The target was an O-methyltransferase, or possibly one domain of it, from Candidatus Woesearchaeota archaeon.

Target sequence: MKINDILKKQEKLNKGGKFSTINRETGHFINLLIKMRDPKKVLEIGTSIGYSSIWIASALNKNAELITLERWPERAEIAKKFFRQANLPIILIEGDAIEVIPKLRTKFDAVFIDAAKADYLKYLHLLILNKKLNKHTLIIADNTVSHASKMQDFLKFAEKKKAITAEIGKGVTFFRL

Starting minibinder sequence: MRRRRRAEEQARAIMAFLADLGREQFGRDFVFEYDPDEGTIYAVPLSDDPADAALDEVTRFYFPSRARRRRRRRRR

Predicted starting complex, target first:
Amino acid sequence: MKINDILKKQEKLNKGGKFSTINRETGHFINLLIKMRDPKKVLEIGTSIGYSSIWIASALNKNAELITLERWPERAEIAKKFFRQANLPIILIEGDAIEVIPKLRTKFDAVFIDAAKADYLKYLHLLILNKKLNKHTLIIADNTVSHASKMQDFLKFAEKKKAITAEIGKGVTFFRL
Amino acid sequence: MRRRRRAEEQARAIMAFLADLGREQFGRDFVFEYDPDEGTIYAVPLSDDPADAALDEVTRFYFPSRARRRRRRRRR
Repeated sequence: MKINDILKKQEKLNKGGKFSTINRETGHFINLLIKMRDPKKVLEIGTSIGYSSIWIASALNKNAELITLERWPERAEIAKKFFRQANLPIILIEGDAIEVIPKLRTKFDAVFIDAAKADYLKYLHLLILNKKLNKHTLIIADNTVSHASKMQDFLKFAEKKKAITAEIGKGVTFFRL
Repeated sequence: MRRRRRAEEQARAIMAFLADLGREQFGRDFVFEYDPDEGTIYAVPLSDDPADAALDEVTRFYFPSRARRRRRRRRR
């Protein structure tokens, strides 16, 4: 099945914001960031139905992969169905990101954060503490305009890293560690 | 006019960030341009390298003025 057909099905399934997916413009922008970073390993925190996952993974080269984390079984099952159709290098791990991150055995070149808004800095600190990042890791966070009040600690950290916030969709903040 | 200036400043920061990423990752220069009438960023091909063509195809995205208007309509 063509990637664009899958994305259209996911957009239809998310009608009315049921799964809180990113919009298409945000997907394009994240895809661009990933292409320019050319990562071998990407972590996504918050799979939902896999819409952003497909935008990210479609930007990856042959030997690269996306690991994506989803806490809720219903969402994870929906995402898995789309991933089988996409035939992209996506590994979904079902579980709470706080519990899963310490068990991962790789370093990531890029991280996309789109889960519990109050926990963005907690996720990042946990990744740093468990040595899952490198000095060139690209951090991308969604909802940073729409939910700014819930993540002030994260935004202050990002500001110290000279982060850029693009006012696309619900706001995308990105920086290098 | 103020919205257009803000969008141009944001686009410039994004293009600079992308160029820095590209130089670090690929060891070459990348040139991006912003079209304020369409609200899009483009990669400008500097060579016949197929990688440039692929980046050009993906660099087209719409900026805040269109995103903000579309978000308002969805919330209604």

All structures and binding effects here were computed rather than measured, and may be mistaken.

Modelling placed the first variant, with R6Q, F17N and F30L, far below the starting design, which remained the incumbent. Binder R6 had formed a salt bridge with target E167, F30 had rested on target M36, and F17 had nestled among target L138, I164, F174 and F175. No reliable pose emerged. Polar asparagine probably suited that hydrophobic patch poorly, although any of the mutations could have contributed.

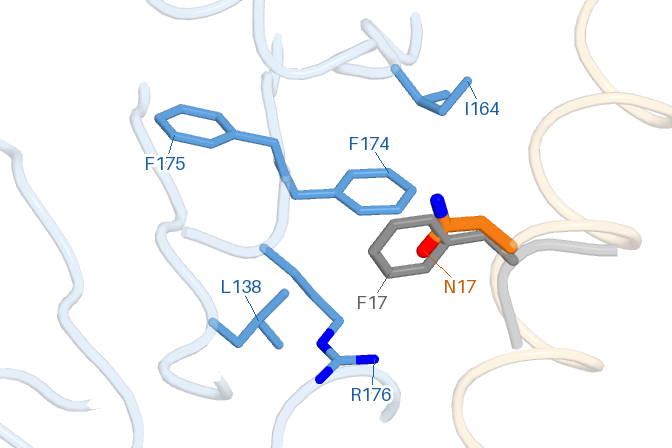
F17N, with the old side chain gray, the new one orange, and target L138, I164, F174, F175 and R176 blue. Each close-up shows one of several predicted models, with close polar atoms joined by dashes; the text goes by what most predictions agree on, which may be fewer bonds.

The binder bearing A54E and R60V was predicted to stick better than the incumbent, and replaced it. Binder R60 had only grazed target H28, whereas valine lay against target F29, a plausible hydrophobic gain. Binder position 54 merely brushed target K35 either way. Neither mutation was tested alone.

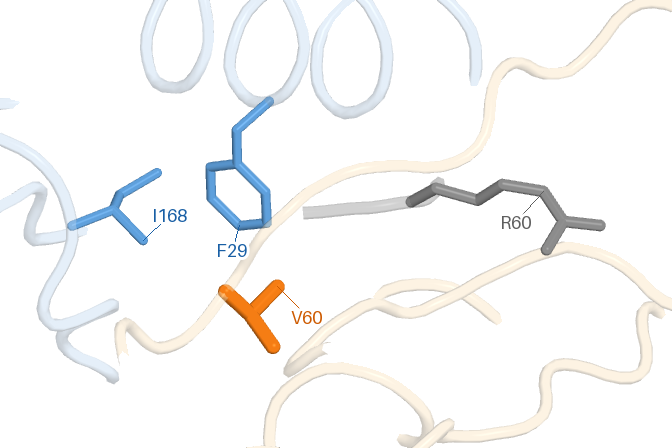
R60V near target F29 and I168, with the old binder laid onto the new pose.

Given R6K, E24D and F32L, the next variant was expected to fall far short of the incumbent. Binder R6 and E24 had formed salt bridges with target E167 and R176, E24 had hydrogen-bonded to target H136, and F32 had touched target M36. No replacement kept a steady contact, suggesting that reach and shape mattered even when charge or hydrophobicity was conserved.

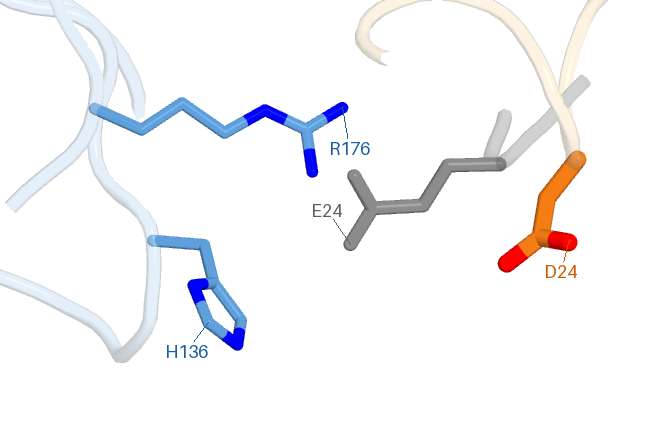
E24D beside target H136 and R176.

For predicted binding, combining A51L, F61Y and Y62F was essentially inconsequential, and the incumbent stayed. Without its hydroxyl, binder residue 62 lost hydrogen bonds to target N23 and the G169 backbone. Binder Y61 settled against target E25, perhaps compensating, while position 51 still had no steady partner.

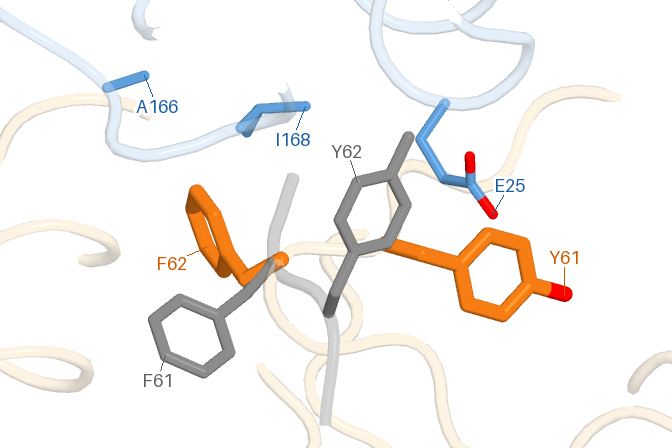
Y62F and F61Y near target E25, A166 and I168, with the old binder laid onto the new pose.

After Q25K, E54A and V60R, the binder was predicted to bind far more loosely than the incumbent. Lysine exchanged a hydrogen bond to target R37 for a salt bridge with target D38. The other mutations undid the earlier improvement, removing valine's contact with target F29, so lysine could not be singled out.

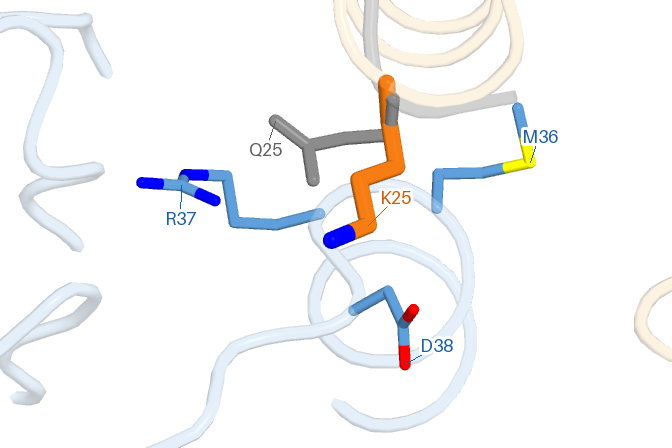
Q25K beside target M36, R37 and D38.

Modelling of A13S, D20T and Y62F placed that variant below the incumbent. Serine only skimmed target I164, where the less polar alanine had packed. Binder position 20 lost its backbone hydrogen bond to target R176, and Y62F again removed the bonds to target N23 and G169. Since Y62F had been tolerated earlier, its companions probably mattered.

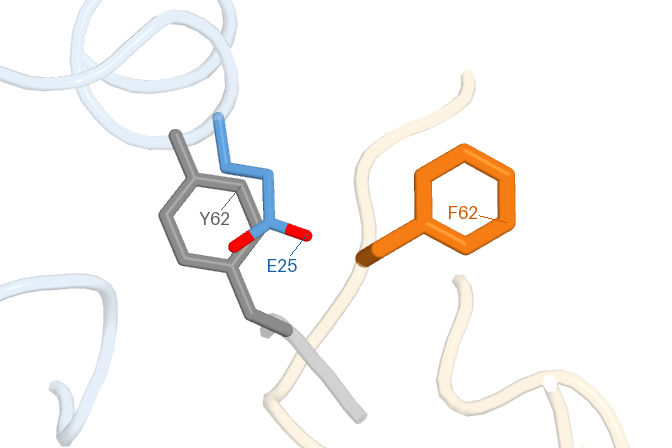
Y62F near target E25, with the old binder laid onto the new pose.

The binder bearing Q25R, E54A and F61Y was predicted to hold the target less well than the incumbent. Like lysine, arginine paired with target D38 and abandoned target R37, while neighbouring binder F26 lost its packing against target M36 and D38. Binder A54 had no steady contact, and Y61 again met target E25. The new contacts apparently did not repay the losses.

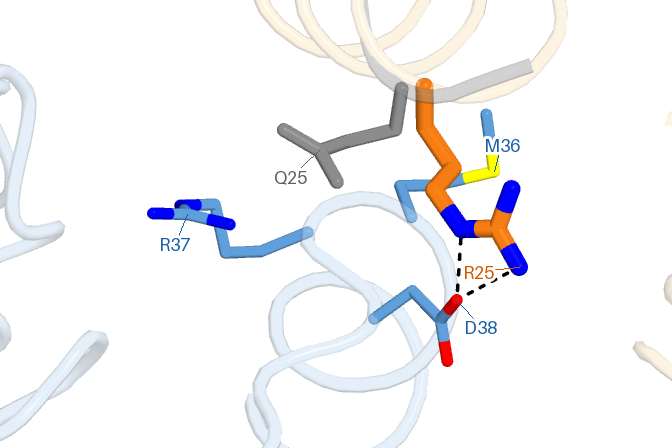
Q25R beside target M36, R37 and D38.

With L18A, F26Y and V58R, the variant was expected to trail the incumbent by a wide margin. Binder L18 had covered target L32 and M36, but alanine scarcely reached M36. Binder Y26 and R58 gained hydrogen bonds to target K35, and R58 another to target N61. Lost hydrophobic packing may have outweighed these bonds, which must compete with water.

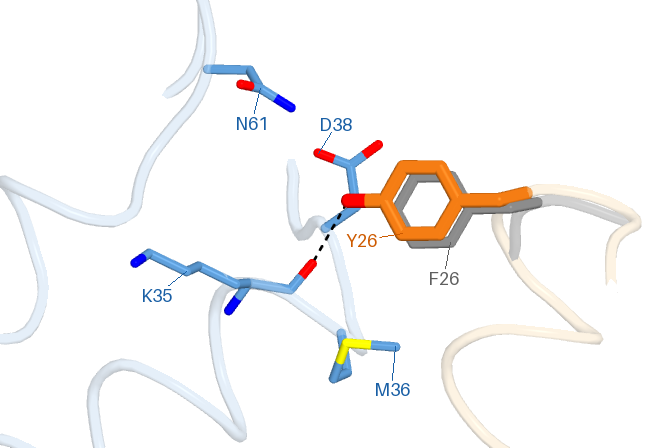
F26Y with target K35, M36, D38 and N61.

For predicted binding, the combination of A7I, D56G and V60R was beneficial, and this variant became the incumbent. Isoleucine brushed target E167, glycine gave up aspartate's faint contacts with target H28 and L32, and binder residue 60 traded packing on target F29 for a backbone hydrogen bond to H28. Binder F61 and F63 gained contacts with target I168 and E167, respectively. Flexible glycine may have let the following loop resettle, but its effect was not isolated.

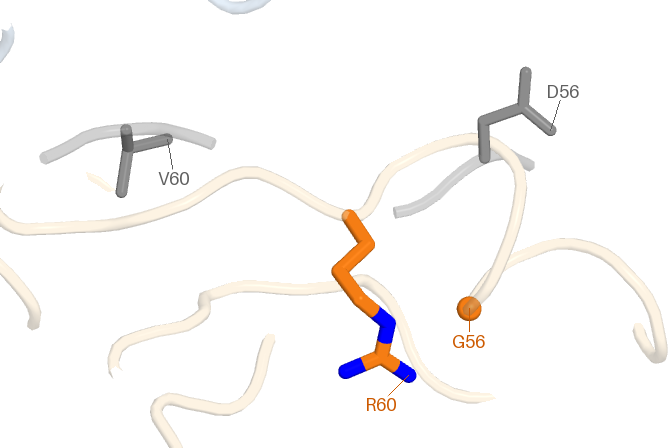
V60R and D56G, with the old binder laid onto the new pose and no target residue near enough to draw.

After V58F and R60V, modelled binding was looser than the incumbent's. Phenylalanine only grazed target K35, and valine lost the backbone bond to target H28. Further along the loop, binder F63 and S65 lost contacts with target E167 and E25, respectively. R60V had earlier accompanied a gain, so its value may have depended on context.

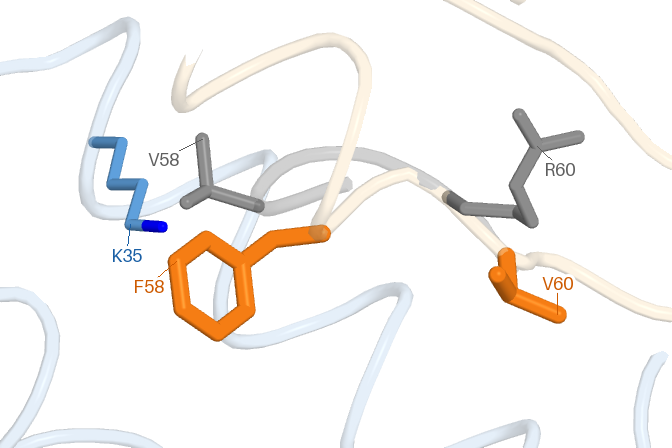
R60V and V58F near target K35, with the old binder laid onto the new pose.

Modelling put the variant with Q25R, Y62L and S65R below the incumbent. Binder S65 had hydrogen-bonded to target E25 and the backbones of target E167 and G169, whereas neither R65 nor L62 held a steady contact. Binder R25 again left target R37 for D38, and the pose shifted. Arginine was possibly too bulky to follow serine's close approach.

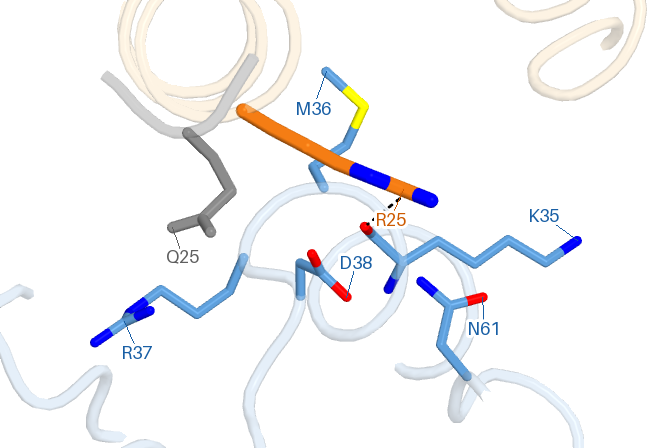
Q25R among target K35, M36, R37, D38 and N61.

The binder bearing F17W and D20W was predicted to stick less well than the incumbent. Binder W17 kept contact with target L138, I164 and F174 but lost F175 and R176, while W20 leaned on target R176, giving that position a contact it had lacked. Hydrogen bonds from binder Q25, R60 and S65 were also lost, suggesting that the larger rings disturbed the wider fit.

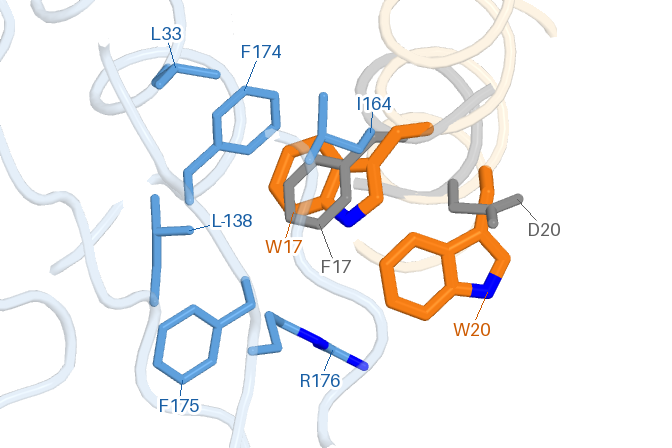
F17W and D20W with target L33, L138, I164, F174, F175 and R176.

Given P64H and R72H, the variant was expected to fall short of the incumbent. Binder P64 had only skimmed target E167, and neither R72 nor the histidines had steady partners, so direct contacts explained little. Rigid proline may have braced the loop, since binder R60, F63 and S65 all lost contacts.

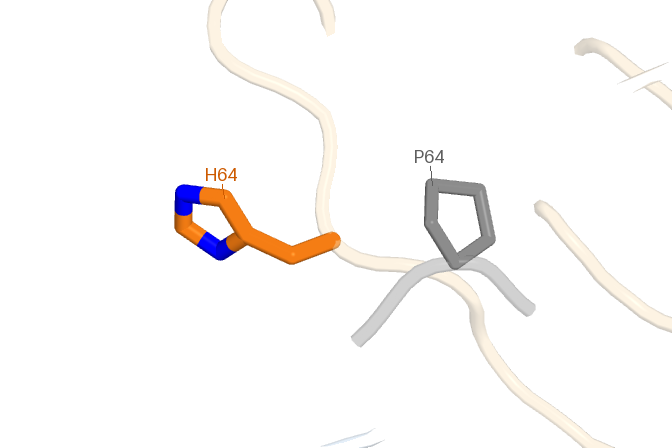
P64H, with the old binder laid onto the new pose and no target residue near enough to draw.

For predicted binding, adding Q25R, V58F and R60V to the incumbent was very harmful. Binder R25 once more exchanged target R37 for D38, and V60 lost the bond to target H28. Although binder F58 now packed against target L32 and K35, binder T59 and F26 came away from target L32 and M36, respectively. The drop exceeded that for V58F and R60V alone, implicating Q25R in this setting.

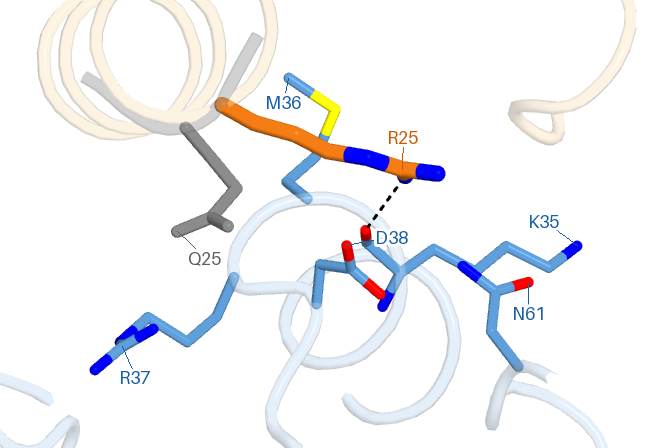
Q25R with target K35, M36, R37, D38 and N61.

After I14K and Y62W, the binder was predicted to bind far more loosely than the incumbent, and could not be placed reliably. Binder I14 had sat against target F29 and A166, whereas Y62 had only brushed target E25 and I168. Burying a charge on a nonpolar surface seemed the likelier cause, though tryptophan's bulk could have contributed.

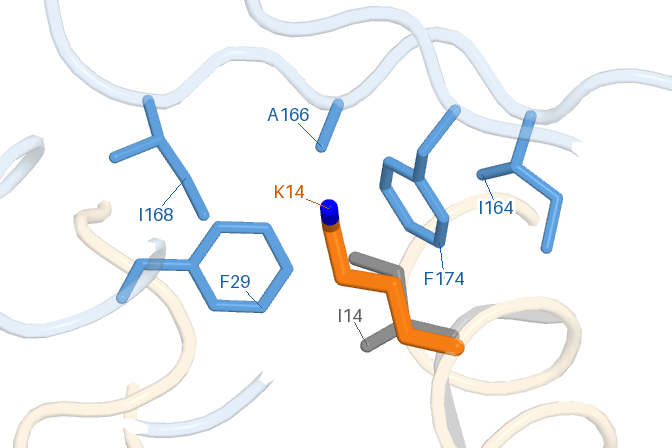
I14K near target F29, I164, A166, I168 and F174, with the variant laid onto the earlier design's pose.

The best design overall carried A7I, A54E and D56G, with position 60 restored to arginine. It was predicted to bind far better than the starting design, through a confidently modelled interface.

Final sequence: MRRRRRIEEQARAIMAFLADLGREQFGRDFVFEYDPDEGTIYAVPLSDDPADAELGEVTRFYFPSRARRRRRRRRR

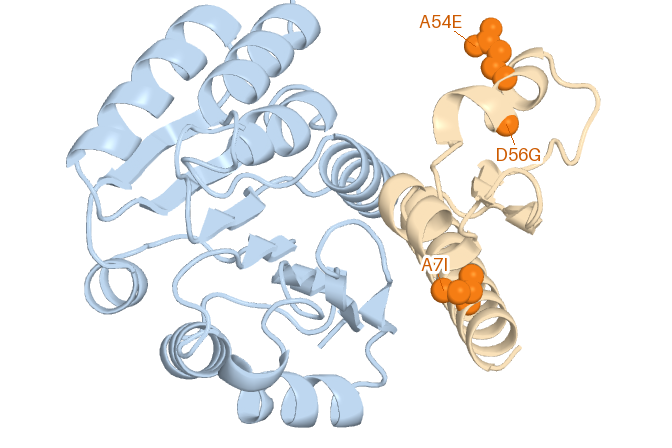
The final complex, with the target pale blue, the binder pale orange, and side chains that differ from the start as orange spheres.

The predictions favored a hydrophobic binder face: I14 against target F29 and A166, phenylalanine at 17 among target L138, I164, F174 and F175, and L21, F26, F30 and F32 around target M36. At its edges they favored long polar side chains, with binder R6 and Q10 reaching target E167, E24 pairing with target R176, and neutral Q25 bonding to target R37. In the binder's loop they favored aromatic F61 and F63 against target I168, proline at 64, and a small serine at 65 close to the target backbone.

Although mutations were always tested in groups, the predictions argued against polar or charged residues at binder positions 14 and 17, shorter side chains at 6, 18 and 24, positive charge at 25, and added bulk at 17, 20, 58 and 65. They generally favored preserving the hydrophobic face and the loop's hydrogen bonds over gaining a new contact at their expense.